Designing a minibinder against a Sphingomonas UrcA family protein

The target is a UrcA family protein from Sphingomonas. Its site combines an exposed strand edge with neighbouring helices, where hydrophobic side chains lie among acidic and basic ones.

Target sequence: MLLMLQSAPPAPPPEEEILVLSRKMRLIEVDIKAPRRRGKLVLERCRVTNPTGRPELDAIPCEAARACMLDNPATRKQLSQCVEDKAQVRLDAVVAAWRTAA

The starting design is a 77-residue minibinder that pairs its fourth strand with the target's strand and lays its sheet against the helices.

Starting sequence: QPAVPPLDVVALLDDGDGFAWLRARRDGDYVYITIAETDPDDPDLRDFRIRTVPYPAAEVRALTADVAERIYDEVAR

Predicted starting complex, target first:
Amino acid sequence: MLLMLQSAPPAPPPEEEILVLSRKMRLIEVDIKAPRRRGKLVLERCRVTNPTGRPELDAIPCEAARACMLDNPATRKQLSQCVEDKAQVRLDAVVAAWRTAA
Amino acid sequence: QPAVPPLDVVALLDDGDGFAWLRARRDGDYVYITIAETDPDDPDLRDFRIRTVPYPAAEVRALTADVAERIYDEVAR
Repeated sequence: MLLMLQSAPPAPPPEEEILVLSRKMRLIEVDIKAPRRRGKLVLERCRVTNPTGRPELDAIPCEAARACMLDNPATRKQLSQCVEDKAQVRLDAVVAAWRTAA
Repeated sequence: QPAVPPLDVVALLDDGDGFAWLRARRDGDYVYITIAETDPDDPDLRDFRIRTVPYPAAEVRALTADVAERIYDEVAR
């Protein structure tokens, strides 16, 4: 199993907490500074402003933003759409892993 | 994992890097409105914020321009 190479994961939260955390993540707010330099957007800063308190969740929006920059978005609108999409995929994966581990 | 189909993006006041962009996604009994808006105090429009607000699905059947403007006025200001 490829997952066997990971550090020992923290114990998954109980289902009640998963539901609360998932709701908090759907309502998460992200401040992004992405100036255009030499015709391309550059990600200068990304910050979650209402963190859940779980580092593995709170890292998701800015990990998504960094991953989106690999696609060289042409506009901040495209960047924001990409961040929403990739953040949702990453959140779904974390929740699925928690439920599998329980 | 099944993808949640999005409702389309409605741009209120922009040219791709402009004032605000709203996107709707339906998930069960709720429609989640994601708002990406630029900082009005940033003349280069470099800073923007992404946030999401839930609405009962019965209140948002489509994200038309009129609906998007009302939602933006209610929650983004």

All structures and outcomes here are computed predictions rather than measurements, so real binding may differ. Each mutant makes one replacement in the current lead, the best design so far.

1. Q: What does tyrosine in place of the binder's loop residue Arg46 do? A: The mutant comes out ahead in the prediction and becomes the current lead. Arginine contacts target Ala34 and Pro35 but sits near the similarly charged Lys33. Tyrosine rests against target Asp31 and Ile32 instead, and binder Pro43 gains a backbone hydrogen bond to that lysine. Relief of charge repulsion probably contributes.

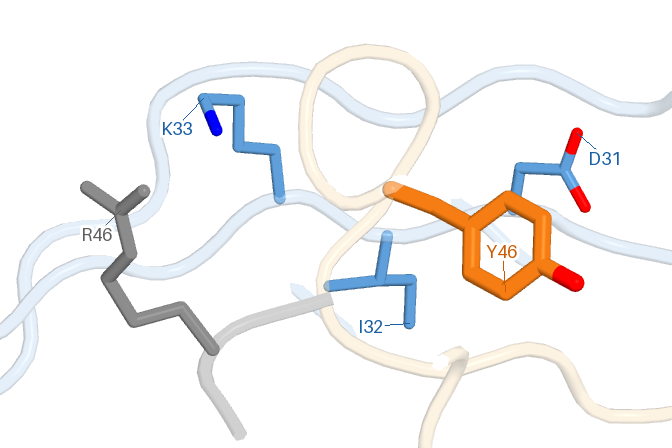
Tyrosine (orange) in place of Arg46 (gray), with target Asp31, Ile32 and Lys33 (blue) and the old binder overlaid on the new pose. Here and below, any dashes link polar atoms that lie close in one sampled model; the discussion ignores those that don't recur across predictions.

2. Q: How does tyrosine in place of Phe19, on the binder's second strand, fare? A: It is predicted to bind more weakly. Phenylalanine lies against target Arg76, Lys77 and Ser80, whereas tyrosine holds no lasting contact. The added hydroxyl may be hard to accommodate against this helix.

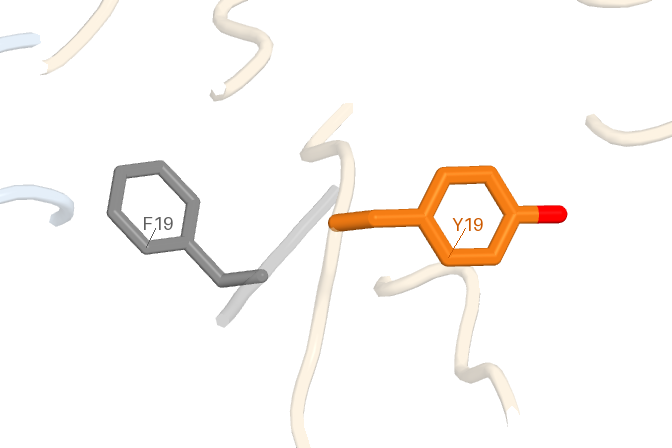
Tyrosine in place of Phe19, with the old binder overlaid on the new pose.

3. Q: What about arginine in place of Tyr32, on the binder's third strand? A: This mutant comes out far behind in the prediction. Tyrosine leans on target Arg26 and Leu27, and with arginine the binder cannot be placed reliably. Losing the ring and adding positive charge near target Arg26 are both plausible causes.

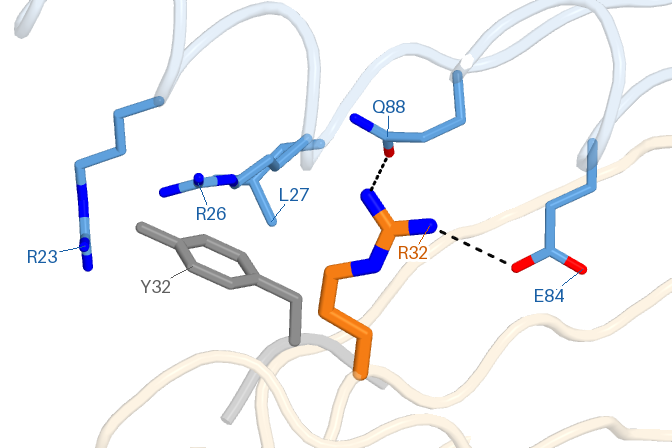
Arginine in place of Tyr32, with the target's Arg23, Arg26, Leu27, Glu84 and Gln88.

4. Q: What happens with serine in place of Thr52, on the binder's fourth strand? A: Predicted binding is about the same. Serine gives up packing against target Arg26 and Leu27 but keeps the hydrogen bond to that arginine's backbone, suggesting that threonine's methyl group is dispensable.

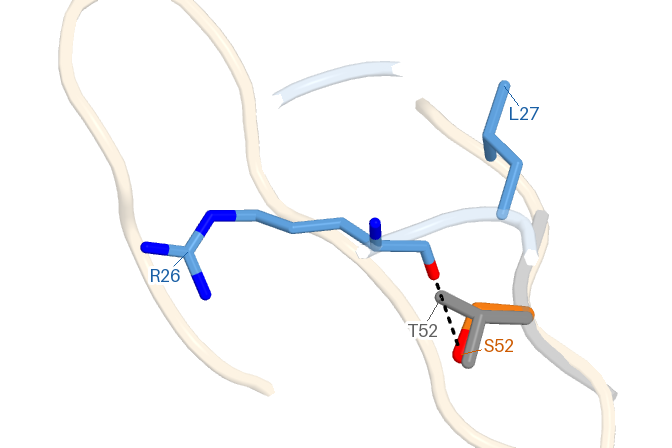
Serine in place of Thr52, with target Arg26 and Leu27.

5. Q: And glutamate in place of Leu12, on the binder's first strand? A: It comes out about level in the prediction. Leucine has no consistent target contact, while glutamate forms a salt bridge with target Lys77. However, binder Arg23 loses its bridge to target Glu84, which may offset the gain.

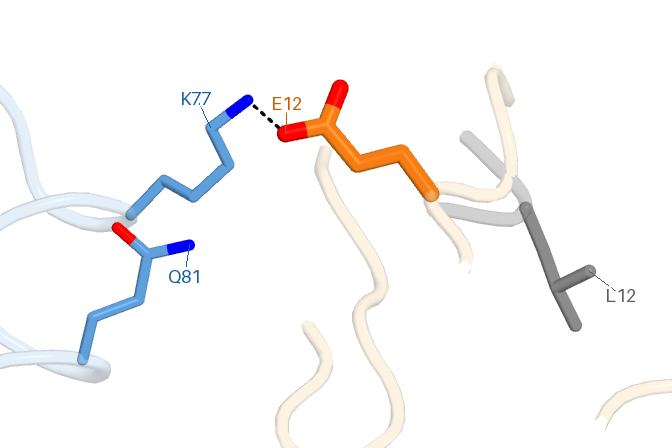
Glutamate in place of Leu12, with target Lys77 and Gln81.

6. Q: What does tryptophan in place of Phe48, on the binder's fourth strand, do? A: The mutant is predicted to bind far worse. Phenylalanine pairs its backbone with target Ile32 and nestles its ring among target Ile32, Arg76, Leu79 and Ser80. Tryptophan yields no trustworthy model of the complex, perhaps because its larger ring does not fit.

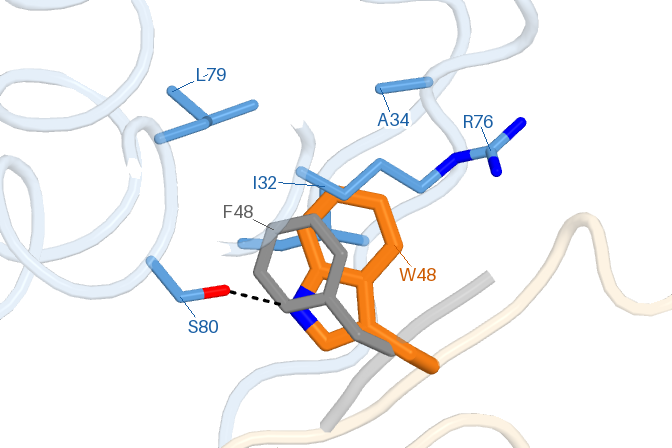
Tryptophan in place of Phe48, with target Ile32, Ala34, Arg76, Leu79 and Ser80.

7. Q: How does tyrosine in place of the binder's loop residue Leu7 fare? A: The prediction hardly changes. Leucine only grazes target Glu84 and tyrosine only grazes target Gln88, so neither appears to contribute much.

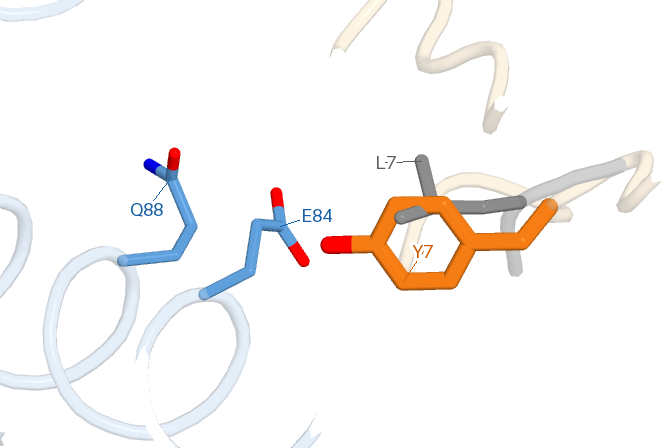
Tyrosine in place of Leu7, with target Glu84 and Gln88.

8. Q: What about valine in place of Asp14, on the binder's first strand? A: It is predicted to bind more weakly. Aspartate sits against target Lys77 and forms a salt bridge with it. Valine cannot pair with that charge and makes no persistent contact, which likely explains the setback.

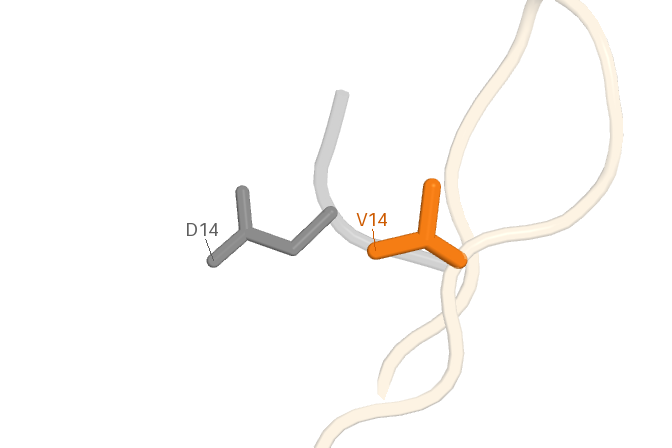
Valine in place of Asp14, with the old binder overlaid on the new pose.

9. Q: What happens with isoleucine in place of the binder's Leu7? A: Predicted binding stays about the same. The faint contact with target Glu84 disappears, consistent with this loop position lying on the fringe of the interface.

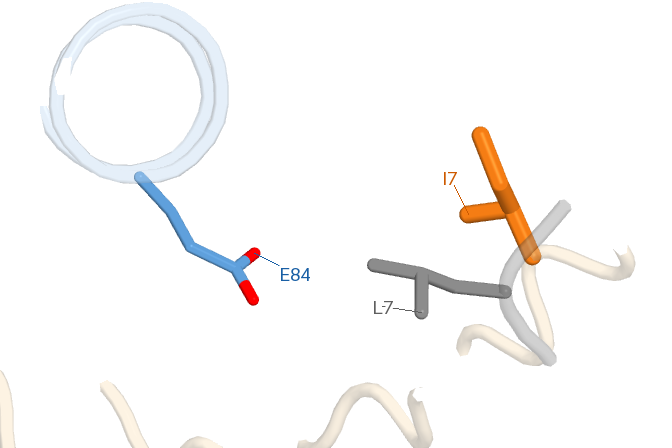
Isoleucine in place of Leu7, with target Glu84.

10. Q: And glycine in place of the binder's loop residue Leu45? A: This mutant is predicted to bind more tightly and becomes the current lead, retaining Tyr46. Leucine's backbone hydrogen bond to target Arg45 goes, and glycine merely brushes target Lys33. Although other hydrogen bonds are also lost, binder Asp44 gains a salt bridge to target Arg47, binder Arg25 gains one to target Asp85, and binder Tyr46 settles against target Lys33. Glycine's flexibility may let its neighbours seat better.

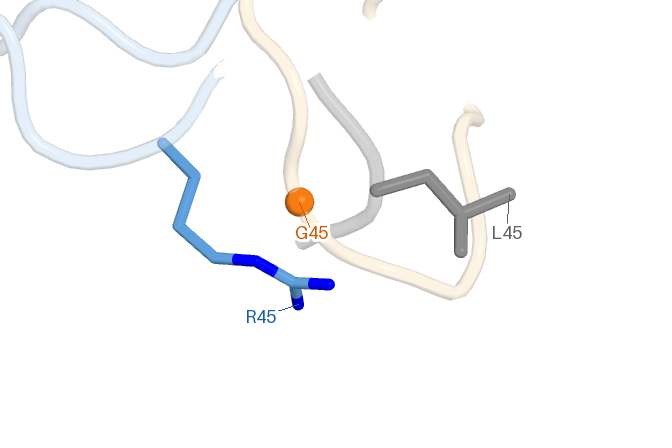
Glycine in place of Leu45, with target Arg45.

11. Q: What does histidine in place of Arg23, on the binder's second strand, do? A: It comes out far behind in the prediction. Arginine forms salt bridges with target Glu84 and Asp85. Histidine, shorter and mostly neutral, still touches Glu84 but bridges to neither, suggesting that this acidic patch needs a positive partner.

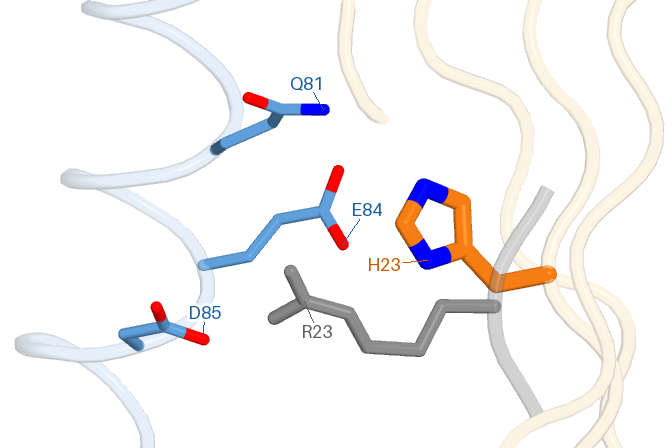
Histidine in place of Arg23, with target Gln81, Glu84 and Asp85.

12. Q: How does leucine in place of the binder's Phe19 fare? A: Much weaker binding is predicted. The ring's contacts with target Arg76, Lys77 and Ser80 vanish, and nearby binder Trp21 loses its hold on target Ser80 and Gln81. Hydrophobicity alone seems insufficient here.

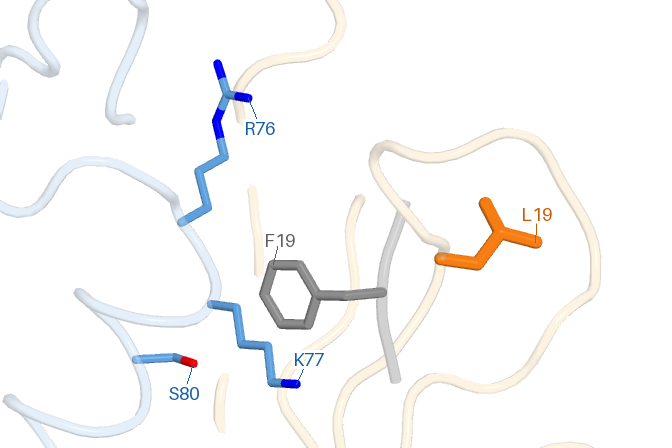
Leucine in place of Phe19, with target Arg76, Lys77 and Ser80.

13. Q: What about methionine in place of the binder's Arg23? A: The mutant is predicted to bind far worse. Methionine lies against target Ser80 and Gln81 instead of bridging to Glu84 and Asp85. A long, flexible side chain apparently cannot make up for the missing charge.

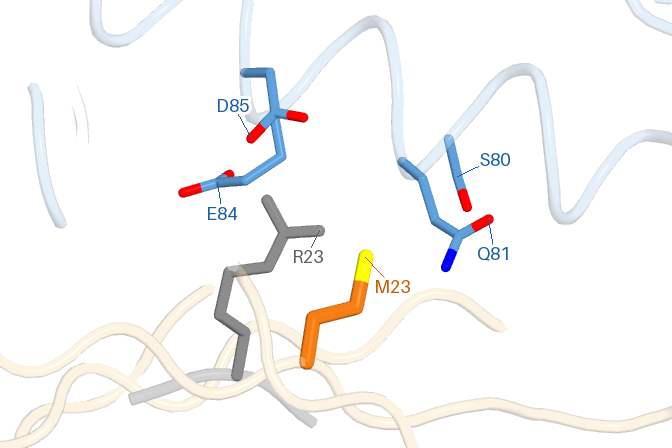
Methionine in place of Arg23, with target Ser80, Gln81, Glu84 and Asp85.

14. Q: What happens with phenylalanine in place of the binder's Tyr46? A: It comes out behind in the prediction. In the current lead, tyrosine touches target Asp31, Ile32, Lys33, Arg45 and Arg47, and hydrogen bonds to Arg45. Phenylalanine keeps only the Asp31 contact, so the hydroxyl probably helps position the ring.

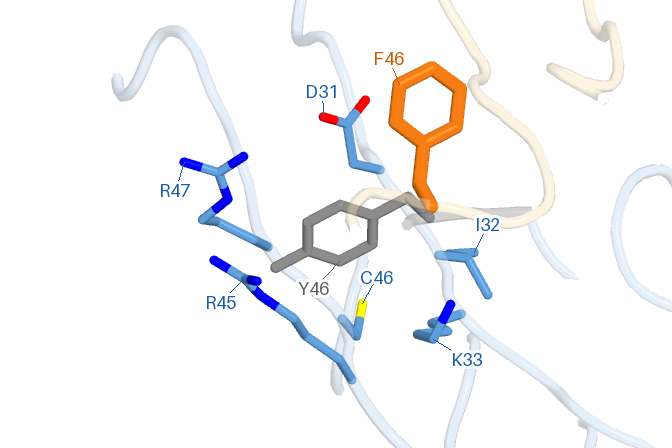
Phenylalanine in place of Tyr46, with target Asp31, Ile32, Lys33, Arg45 and Arg47.

15. Q: And leucine in place of the binder's loop residue Asp42? A: The prediction is essentially unchanged. Aspartate sits near target Asp31, another negative charge, which leucine only skims. Binder Arg49 gains a salt bridge to that target aspartate, but binder Tyr46 loses its hydrogen bond to target Arg45, so the effects may cancel.

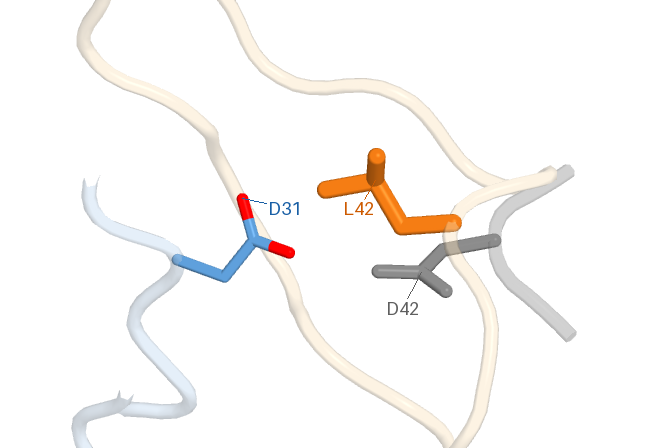
Leucine in place of Asp42, with target Asp31.

16. Q: What does aspartate in place of the binder's Phe19 do? A: It is predicted to bind far more weakly. Despite the positive charges of target Arg76 and Lys77, aspartate finds no stable contact, and binder Asp14 loses its bridge to that lysine. This surface seems to suit a nonpolar ring better than an opposite charge.

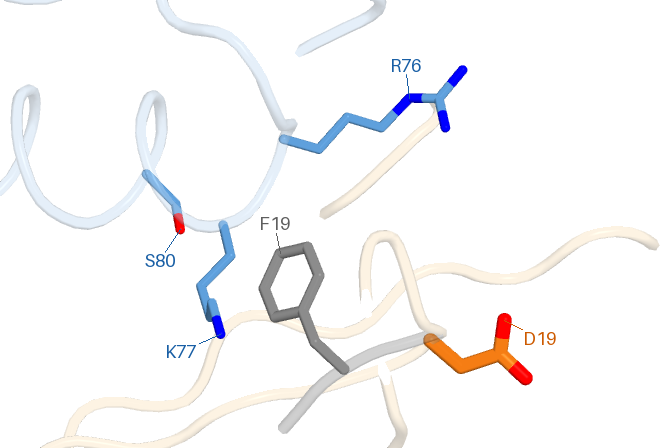
Aspartate in place of Phe19, with target Arg76, Lys77 and Ser80.

17. Q: How does phenylalanine in place of the binder's Thr52 fare? A: In the prediction, it comes out far behind. The hydrogen bond to the backbone of target Arg26 is lost and the binder shifts, leaving the ring in glancing contact with target Met25, Arg26, Ile28 and Ala87. Since serine is tolerated, both the bulk and the missing hydroxyl are suspects.

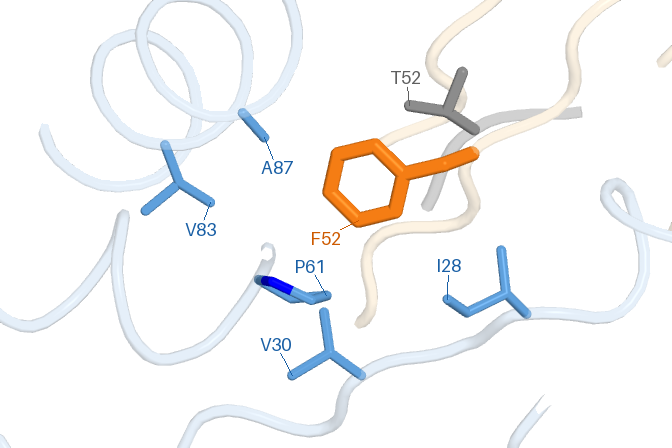
Phenylalanine in place of Thr52, with target Ile28, Val30, Pro61, Val83 and Ala87 and the old binder overlaid on the new pose.

18. Q: What about glutamine in place of the binder's Arg23? A: This mutant is predicted to bind worse. Glutamine scarcely reaches target Glu84 and forms neither of arginine's salt bridges, again pointing to charge. The contacts do not explain why it costs less than histidine or methionine.

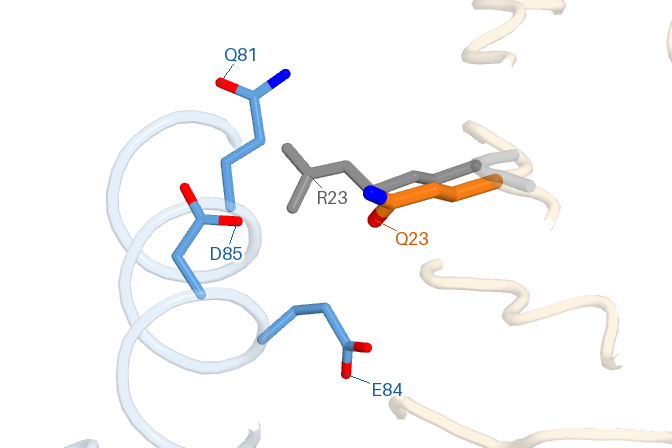
Glutamine in place of Arg23, with target Gln81, Glu84 and Asp85.

19. Q: What happens with leucine in place of Thr34, on the binder's third strand? A: Far weaker binding is predicted. Both side chains rest on target Glu84, so the direct contact does not explain the drop. Binder Arg25 loses its salt bridge to target Asp85, hinting that the larger, nonpolar leucine disturbs this charged cluster.

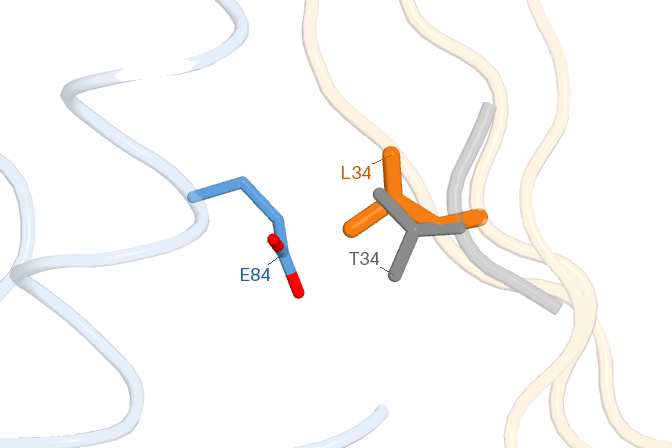
Leucine in place of Thr34, with target Glu84.

The best design overall is mutant 10, carrying glycine in place of Leu45 and tyrosine in place of Arg46. It is predicted to bind far better than the starting design, and its interface is modelled with confidence.

Final sequence: QPAVPPLDVVALLDDGDGFAWLRARRDGDYVYITIAETDPDDPDGYDFRIRTVPYPAAEVRALTADVAERIYDEVAR

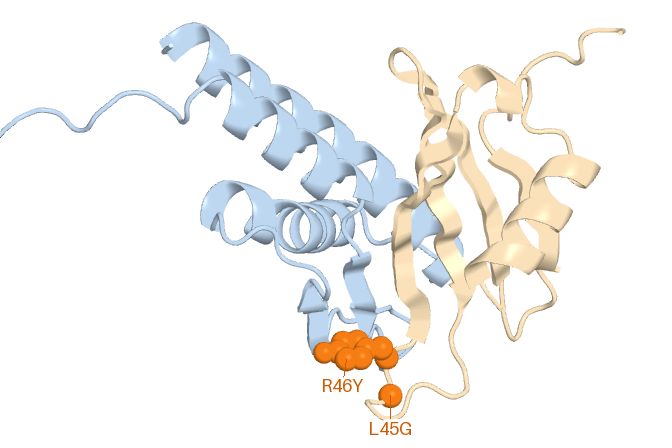
The whole final complex, with the target pale blue, the binder pale orange and the side chains that differ from the start as orange spheres.

So what does this target want from a binder? The predictions favor a strand that pairs with the backbone of target Val30 and Ile32, with binder Phe48 and Ile50 packed between that target strand and the adjacent helix. Further along, binder position 52 suits a small hydroxyl side chain, threonine or serine, that reaches the backbone of target Arg26.

Against the helices, the predictions favor phenylalanine at binder position 19, beside the well-packed Trp21, and tyrosine at 32. They also favor well-placed charges: binder Asp14 facing target Lys77, and binder Arg23 facing target Glu84 and Asp85, with the binder's Arg25 and compact Thr34 alongside. In the binder's loop, the preferred pair is a flexible glycine at 45 and a tyrosine, hydroxyl included, at 46.

On the binder, the predictions argue against tryptophan at 48, a bulky ring at 52, leucine at 34, arginine at 32 or 46 near the target's own positive charges, and removing the charge at 14 or 23. At position 19, even substitutes as close as tyrosine and leucine lose the modelled fit.